# Nanobody edits against a YCII-related domain-containing protein

The target is a YCII-related domain-containing protein from Devosiaceae.

Target sequence: MKFLTMVKTLNPEVARQPPQALMQAIVQLGMEAGARMTETGGMSLAGTVSTRQGQLLTDGPFAEAKEMVGGYAIYELDSDAEIVRWTERFVELHRKHWPEWDGEVTILHLQQFNMAG

Starting nanobody, numbered sequentially along the chain: QGQLVESGGGLVQPGGSLRLSCADAGSTASFSGKAWYRQAPGKERELVARIDEDGSTGYADFVKGRFTISRDNAKSTLYLQMNSLKPEDTAMYYCARLDASGYSLRLYWGQGTRVTVSA

Predicted structure:
Amino acid sequence: MKFLTMVKTLNPEVARQPPQALMQAIVQLGMEAGARMTETGGMSLAGTVSTRQGQLLTDGPFAEAKEMVGGYAIYELDSDAEIVRWTERFVELHRKHWPEWDGEVTILHLQQFNMAG
Amino acid sequence: QGQLVESGGGLVQPGGSLRLSCADAGSTASFSGKAWYRQAPGKERELVARIDEDGSTGYADFVKGRFTISRDNAKSTLYLQMNSLKPEDTAMYYCARLDASGYSLRLYWGQGTRVTVSA
């Protein structure tokens, strides 16, 4: 099963820079995940395109550094329980090393469908 | 990227020793973790040992004190000293580096070196 996780800081005006102890712990956790974490990186907001009451609304594009919003990872795991457990461990490291951080990790199933044609 | 190069694998008798080396050109990331993994035929790649930026180490339960991870930062080289080898240690051994810059992580793999433990 393939999952996408996305971490977001909810209080960036307070929690600006992750402590070094947190970064060490996150690297340790990532090494433990190993090949099960197939992709990871940072995210920045490039823009939005939406429709509201029939109107097309475009905001952006933005320079990458302008709207850094967090990070992501893609995991290959056997169950929902596994990704929840990995994500709880990730968030618990924040509680331990960075208690002023308010944040969340969104967990999404990445469902593959056949595009053959 | 092809900057992680393992060496030191080979054929050894049970109870023997090997020292694996990994040449690593280094990283510009804020933090790096380094590790050895192994993969036996038909099995998933599994963590053997890790060493963090501050020098703290961790080992898989199956190691049971037989292996020691170390590094020489001046030579940009990671080591795995493997003692009291058993037939079940037969695998391809990979070094890896996990770079972190904030929440941006990147995992790099070496090509692997083969260890065969047989009578």
């Amino acid at each position: 099963m393939k999952f996408l996780t996305m971490v977001k800081t909810l209080n960036p005006e307070v929690a600006r820079q992750p402590p070094q102890a947190l970064m060490q712990a996150i690297v340790q956790l990532g090494m433990e995940a190993g090949a099960r974490m197939t992709e990871t990186g940072g995210m920045s907001l490039a823009g939005t395109v939406s429709t509201r009451q029939g109107q097309l609304l475009t905001d952006g594009p933005f320079a990458e550094a302008k709207e850094m919003v967090g990070g992501y990872a893609i995991y290959e795991l056997d169950s929902d329980a596994e990704i929840v457990r990995w994500t709880e461990r990730f968030v618990e490291l924040h509680r331990k090393h960075w208690p002023e951080w308010d944040g969340e990790v969104t967990i999404l199933h990445l469902q593959q469908f056949n595009m053959a044609g | 990227q092809g900057q992680l190069v393992e060496s030191g694998g080979g054929l050894v008798q049970p109870g023997g020793s090997l020292r694996l080396s990994c040449a690593d050109a280094g990283s510009t990331a804020s933090f790096s973790g380094k590790a050895w993994y192994r993969q036996a035929p038909g099995k998933e790649r599994e963590l053997v040992a890790r060493i963090d930026e501050d020098g703290s180490t961790g080992y898989a339960d199956f190691v049971k004190g037989r292996f020691t991870i170390s590094r020489d930062n001046a030579k940009s080289t990671l080591y795995l000293q493997m003692n009291s080898l058993k037939p079940e240690d037969t695998a391809m051994y990979y070094c890896a580096r996990l770079d972190a810059s904030g929440y941006s992580l990147r995992l790099y793999w070496g090509q692997g070196t083969r260890v065969t433990v047989s009578a």

All structures and changes in binding described here are predictions, not measurements.

Candidate 1. Phe31Trp+Lys34Tyr+Leu107Thr edits the starting design, the initial running best. In CDR1, Phe31 rests on target Met23, Gln24 and Val27, and Lys34 grazes target Met31; in CDR3, Leu107 meets target Gly34. In this variant, the predicted interaction with the target is greatly weakened. No reliable pose emerges, so crowding by the larger rings is only a possible explanation.

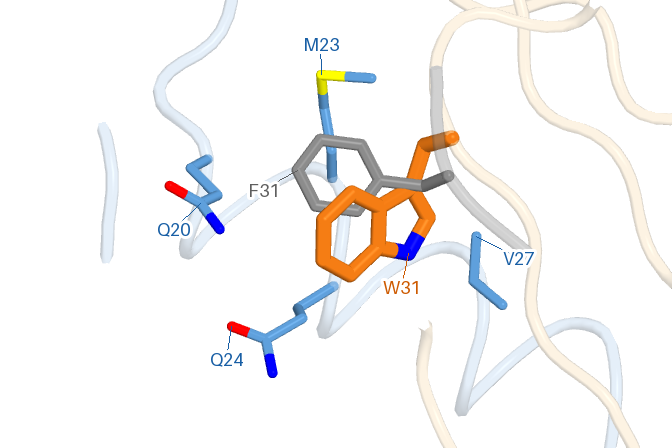
Phe31Trp beside target Gln20, Met23, Gln24 and Val27, with the old side chain gray, the new one orange and target residues blue. Only one of the repeated predictions is pictured each time, with dashes for its possible hydrogen bonds; some don't hold up in repeat predictions, and the text doesn't count them.

Candidate 2. Gly33Ser+Arg50Lys changes a CDR1 glycine that brushes target Val27 and Met31, and a CDR2 arginine lying against target Gln28. If the pair is introduced, binding is expected to suffer. The binder cannot be placed with confidence, leaving the cause open.

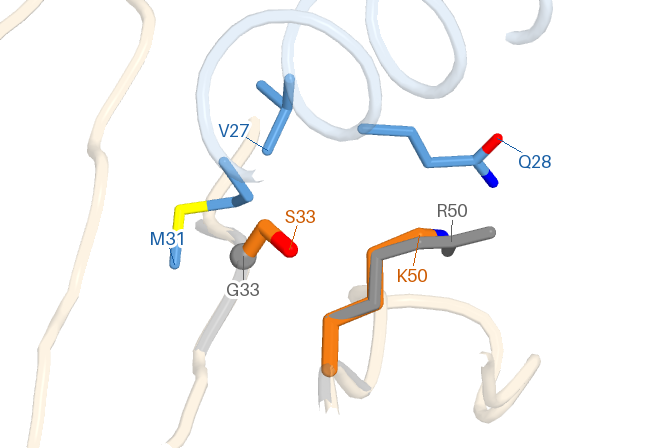
Arg50Lys+Gly33Ser laid onto the earlier design's pose, with target Val27, Gln28 and Met31.

Candidate 3. Gly33Ala+Lys34Asp+Leu107Arg replaces two residues at the fringe of target Met31 and the leucine against target Gly34. On this prediction, the edits would make binding much weaker. There is no dependable pose to inspect, though new charges may be poorly suited to this largely nonpolar stretch of the target.

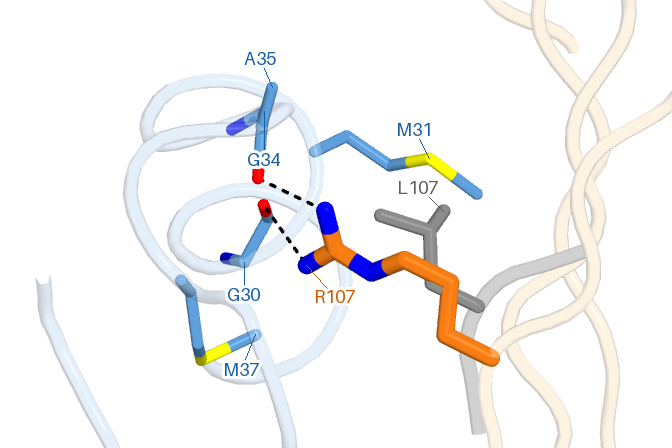
Leu107Arg with target Gly30, Met31, Gly34, Ala35 and Met37.

Candidate 4. Phe31Ile+Ala100Phe removes the ring on target Met23, Gln24 and Val27, and enlarges a CDR3 alanine that only skims Met23 and Val27 of the same helix. In this variant, the modelled interaction is strengthened, and it becomes the running best. Ile31 keeps target Met23 and Gln24, while Phe100 covers target Met23, Ile26 and Val27. Among other shifts, binder Leu105 gains contact with target Met37 and a backbone hydrogen bond to target Thr40. The binder may sit better along the helix, but neither edit can take the credit alone.

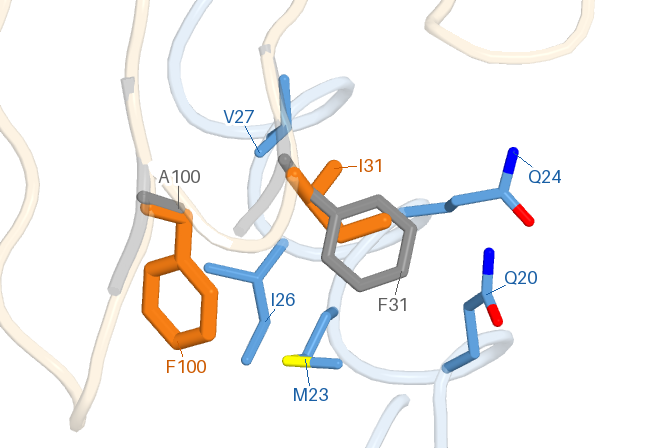
Phe31Ile+Ala100Phe with target Gln20, Met23, Gln24, Ile26 and Val27.

Candidate 5. Tyr103Gln replaces a CDR3 ring that lies among target Val7, Pro18, Phe90, His94 and Trp98 and hydrogen-bonds to that histidine. If it is introduced, binding is expected to stay about the same, and the edit is not kept. Gln103 makes only glancing contacts, including target Thr9, Met68 and Gly70, and binder Asp54 loses its hydrogen bond to target Gln24. The contacts do not explain why these losses cost so little.

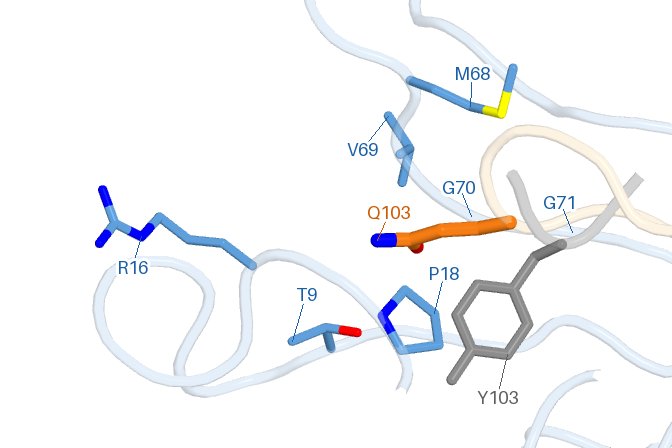
Tyr103Gln with target Thr9, Arg16, Pro18, Met68 and Gly70.

Candidate 6. Ser104Glu+Leu105Asp puts adjacent acids in CDR3. Ser104 lightly touches target Gly41 and Gly42, while Leu105 sits against target Ile26, Met37 and Thr40, its backbone bonding to the threonine. On this prediction, the pair would make binding far weaker. No trustworthy pose results. A likely cost is placing a carboxylate, which prefers water, on the nonpolar patch that leucine covers.

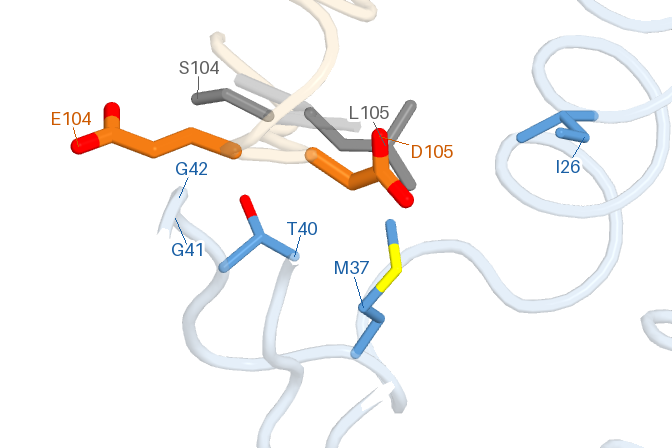
Leu105Asp+Ser104Glu laid onto the earlier design's pose, with target Ile26, Met37, Thr40, Gly41 and Gly42.

Candidate 7. Lys34Met+Phe100Ala changes the lysine near target Met31 and removes the ring covering target Met23, Ile26 and Val27. In this variant, the computed interaction is weakened. Both new residues scarcely reach the target. Binder Leu105 loses target Met37 and its backbone bond to target Thr40, and binder Asp54 no longer bonds to target Gln24. Lost packing could be responsible, but so could removal of the lysine.

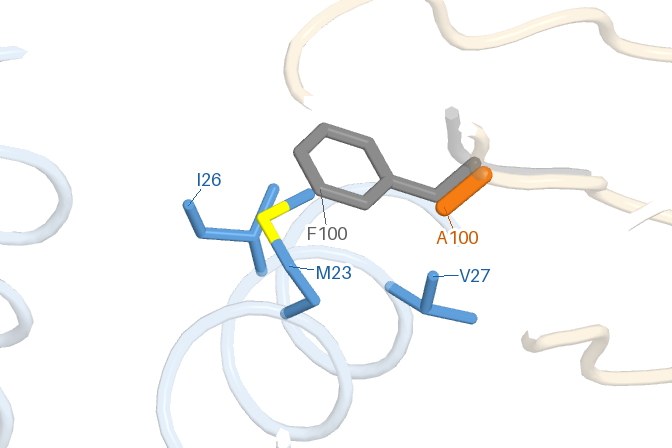
Phe100Ala with target Met23, Ile26 and Val27.

Candidate 8. Tyr103Phe takes the hydroxyl from the ring that lies by target Phe90 and Trp98 and bonds to target His94. If it is introduced, the predicted verdict for binding is essentially no change, and the running best stands. Phe103 leans on target Met68 instead. The hydroxyl may help position the ring but, as with glutamine, the tyrosine's contacts seem dispensable in this design.

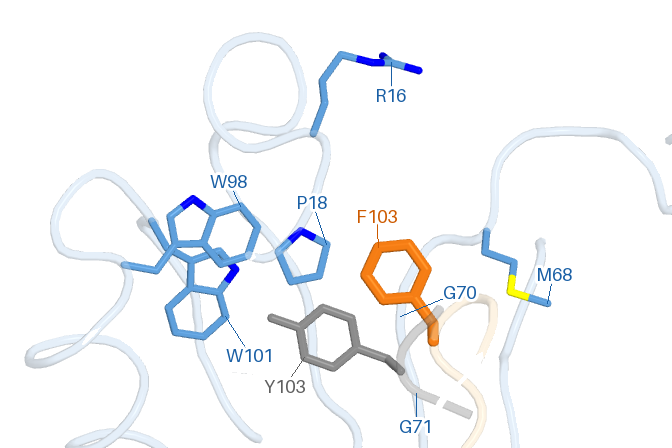
Tyr103Phe with target Pro18, Met68, Gly70, Trp98 and Trp101.

Candidate 9. Ala35Val+Glu53Gln+Tyr103Ser alters the same tyrosine, an alanine just reaching target Met31 and a glutamate just reaching target Gln24. On this prediction, the edits would make binding weaker. Val35 presses on target Met31, Gln53 stays marginal, and Ser103 retains only target Pro18. Binder Tyr37 loses its hydrogen bond to the target Met31 backbone, and binder Arg50 and Asp52 stop packing against target Gln28. The branched valine may nudge the helix away, though its effect is not isolated.

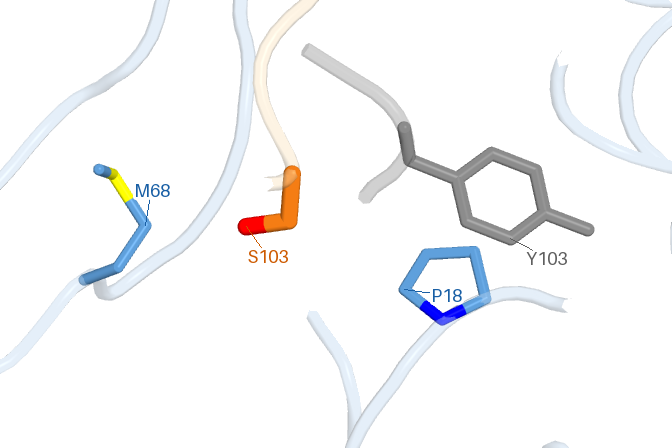
Tyr103Ser with target Pro18 and Met68, the old binder laid onto the new pose.

Candidate 10. Glu53His changes a CDR2 residue in faint contact with target Gln24. In this variant, the predicted interaction is preserved, and the edit is not carried forward. His53 brushes target Gln20 and Gln24, while binder Tyr103 slips off target Phe90. Position 53 is probably too peripheral to matter much.

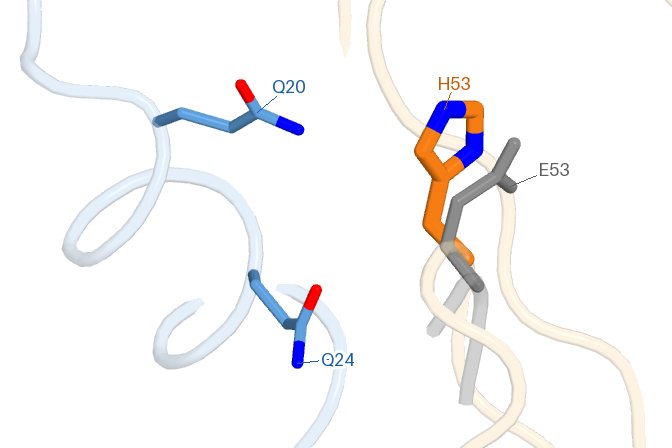
Glu53His with target Gln20 and Gln24.

Candidate 11. Gly33Ala+Phe100Ala+Ser104Asp changes the glycine near target Val27 and Met31, the ring on target Met23, Ile26 and Val27, and the serine skimming target Gly41 and Gly42. If these edits are introduced, binding is expected to improve, making this the running best. Asp104 settles against target Gly41, Gly42 and Met68 and hydrogen-bonds to the target Gly42 backbone, while both alanines touch only lightly. Framework Tyr37 and Trp109 gain packing on target Met31 and Gly34, respectively. A short carboxylate plausibly suits the accessible backbone of a glycine-rich strand, although the edits are not separated. Phe100 is evidently not required here.

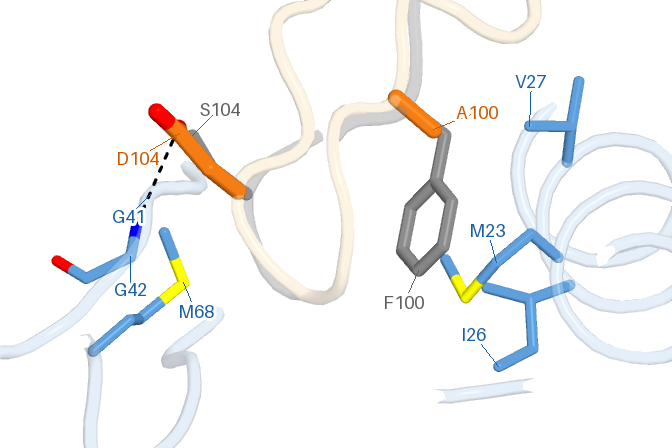
Ser104Asp+Phe100Ala with target Met23, Ile26, Val27, Gly41, Gly42 and Met68.

Candidate 12. Lys34Met+Leu105Met replaces the lysine beside target Met31 and the leucine on target Ile26 and Thr40. On this prediction, the pair would make binding weaker. Met34 remains a marginal contact. Met105 keeps target Ile26 but gives up both the packing and the backbone bond at target Thr40. Leucine's branched shape may hold the loop against the strand better, though Lys34Met could contribute, as in candidate 7.

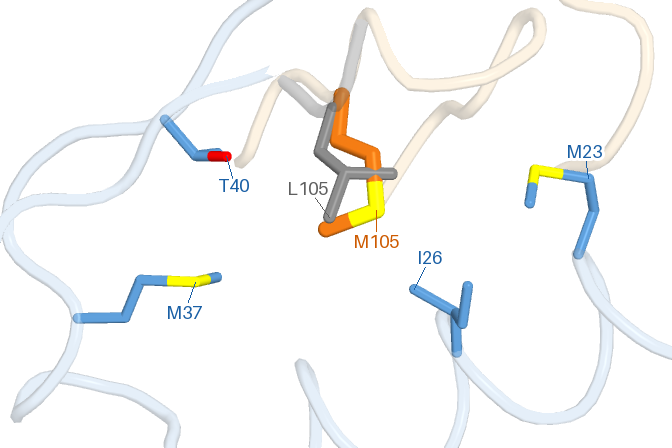
Leu105Met with target Met23, Ile26, Met37 and Thr40.

Candidate 13. Arg97Val+Tyr103Val changes a CDR3 arginine that grazes target Met31, and the tyrosine now among target Val7, Pro18, Gly70, Phe90 and His94. In this variant, the modelled interaction is severely weakened. The binder's placement is uncertain. Since earlier single replacements of Tyr103 are tolerated, Arg97 may help shape the loop, or valine may fit position 103 particularly badly.

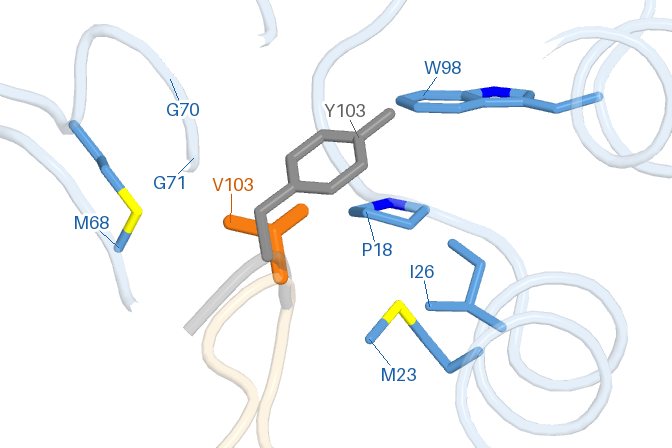
Tyr103Val with target Pro18, Met23, Ile26, Met68, Gly70 and Trp98.

Candidate 14. Arg106Ser shortens a CDR3 residue that hardly meets target Thr40 and Gly41. If it is introduced, the predicted verdict for binding is a large impairment. Ser106 still brushes target Thr40, but neighbouring Leu105 loses its contact with target Ile26 and its backbone bond to target Thr40. This single edit suggests that the arginine supports the loop's binding conformation despite making little contact itself.

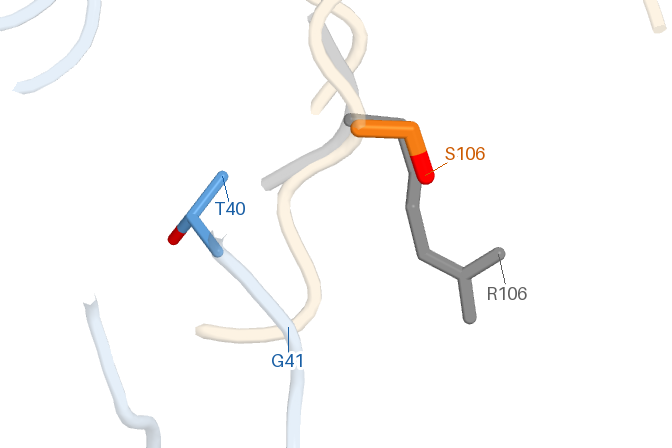
Arg106Ser with target Thr40 and Gly41.

Candidate 15. Ser30Ile changes a CDR1 serine with no consistent target contact. On this prediction, the edit would make binding stronger, and it joins the running best. Ile30 lies against target Gln20 and Met23, and binder Tyr103 regains target Trp98. The gain belongs to this edit alone, probably because it extends nonpolar coverage toward the start of the target helix.

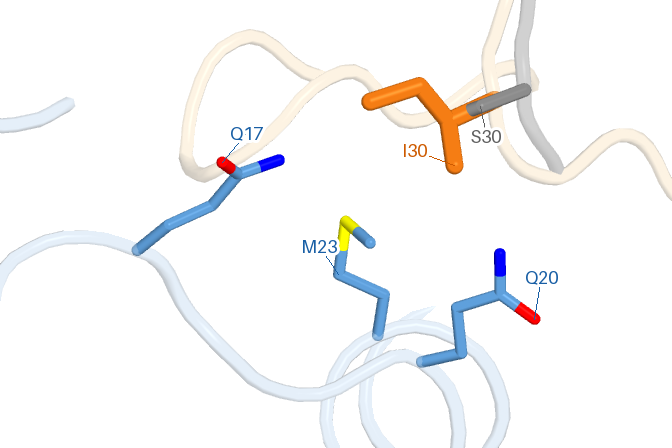
Ser30Ile with target Gln17, Gln20 and Met23.

Candidate 16. Ile31Phe+Ser101Glu replaces the isoleucine on target Gln20, Met23 and Gln24, and a CDR3 serine skirting target Met23 and Met68. In this variant, the computed interaction is greatly weakened. Phe31 sits on target Met23 and Val27, Glu101 only grazes target Met68, and binder Tyr103 loses target Pro18 and Trp98. A preference for isoleucine over a ring at 31 would fit candidates 1 and 4, but an acid near the methionines may also be costly.

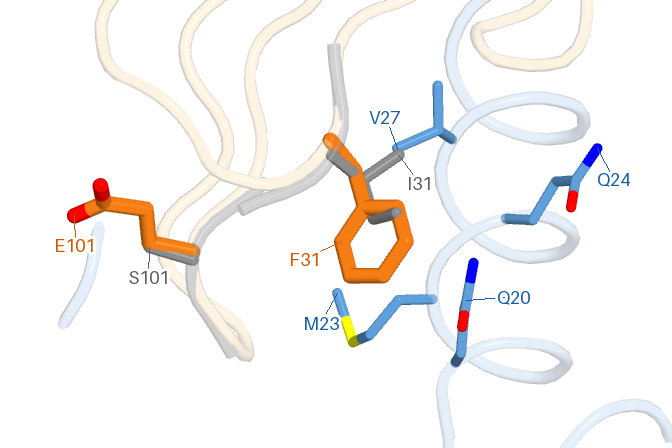
Ile31Phe+Ser101Glu with target Gln20, Met23, Gln24 and Val27.

Candidate 17. Asp52Phe+Leu98Met changes the CDR2 aspartate hydrogen-bonded to target Gln28 and the CDR3 leucine nestled against target Val27, Gly30, Met31 and Met37. If both are introduced, binding is expected to be impaired. Phe52 rests on target Gln24 and Val27, and binder Arg50 takes over the bond to target Gln28. Met98 loses target Met37, while binder Tyr103 and Leu105 lose packing on target Trp98 and Thr40, respectively. The new contacts apparently fail to offset a looser CDR3.

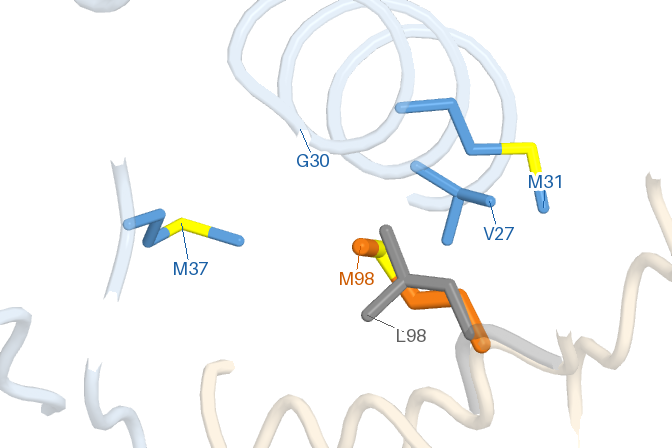
Leu98Met with target Val27, Gly30, Met31 and Met37.

Candidate 18. Ala35Ile+Ala100Phe+Tyr103Ile enlarges one alanine on target Met31 and another near target Met23 and Val27, and replaces the tyrosine now bonded to target His94 and Trp101. On this prediction, the edits would make binding much weaker. Ile35 keeps target Met31, Phe100 meets target Met23 and Ile26, and Ile103 lies on target Met68 and Gly70, away from the aromatics. Binder Glu44 gains a salt bridge to target Arg36, but binder Asp52 loses its bond to target Gln28 and Leu105 its packing on target Thr40. The added bulk may shift the whole interface.

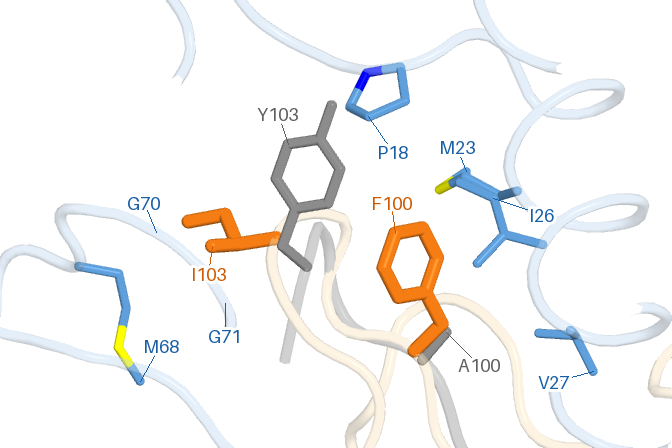
Tyr103Ile+Ala100Phe with target Pro18, Met23, Ile26, Val27, Met68 and Gly70.

Candidate 19. Lys34Asn+Leu105Lys changes the lysine bordering target Met31 and the leucine that contacts target Ile26 and bonds through its backbone to target Thr40. In this variant, the predicted interaction is sharply weakened. No pose is reliable enough to interpret. As in candidate 6, a charge at 105 probably suits the nonpolar patch poorly, though the edit at 34 may share the blame.

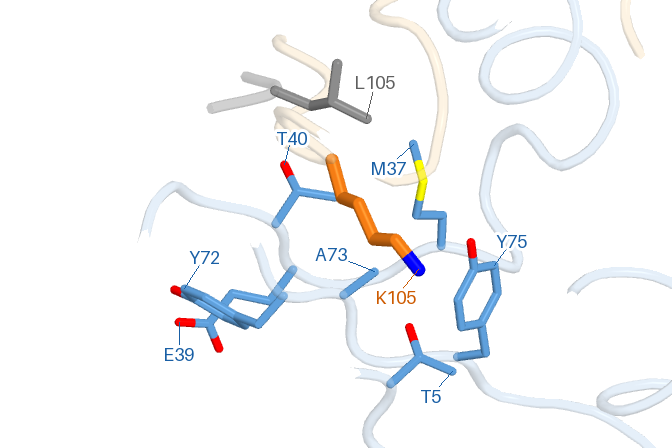
Leu105Lys laid onto the earlier design's pose, with target Met37, Glu39, Thr40 and Tyr72.

The best design overall is candidate 15, which carries Ser30Ile+Phe31Ile+Gly33Ala+Ser104Asp. It is predicted to bind far better than the start, with a confidently modelled interface.

Final sequence: QGQLVESGGGLVQPGGSLRLSCADAGSTAIISAKAWYRQAPGKERELVARIDEDGSTGYADFVKGRFTISRDNAKSTLYLQMNSLKPEDTAMYYCARLDASGYDLRLYWGQGTRVTVSA

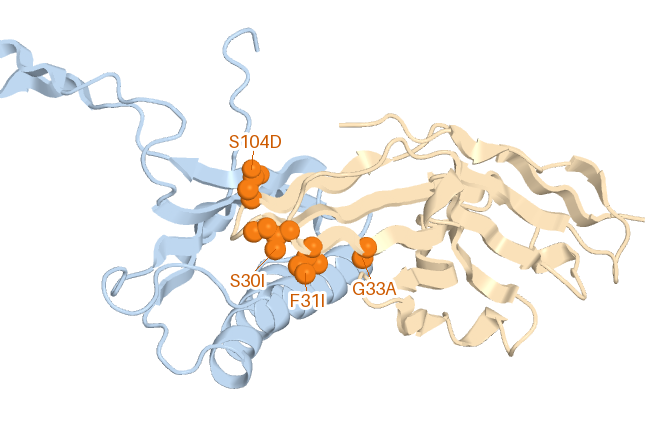
The whole final complex, with the target pale blue, the binder pale orange and side chains that differ from the start as orange spheres.

The predictions favor a binder that covers the target helix from Gln20 to Met31 with aliphatic side chains: Ile30 and Ile31 at one end, Leu98 and a small Ala35 at the other. Polar contacts accompany them, from binder Asp52 to target Gln28 and from framework Tyr37 to the target Met31 backbone, while framework Trp109 covers target Gly34 and Ala35. Along the target strand from Thr40 to Gly42, they favor a short hydrogen-bond acceptor in Asp104, nonpolar packing and a backbone bond from Leu105, and a supporting Arg106. Of these preferences, only Ile30 and Arg106 rest on single edits.

Binder Tyr103 reaches the target's aromatic cluster, yet glutamine or phenylalanine does about as well in an earlier design, and position 53 tolerates histidine. The predictions argue against shortening Arg106 to serine. Less certainly, because the edits come in combinations, they also disfavor charge or methionine at binder position 105, rings at 31, extra bulk at 35, and replacing Lys34 or Leu107.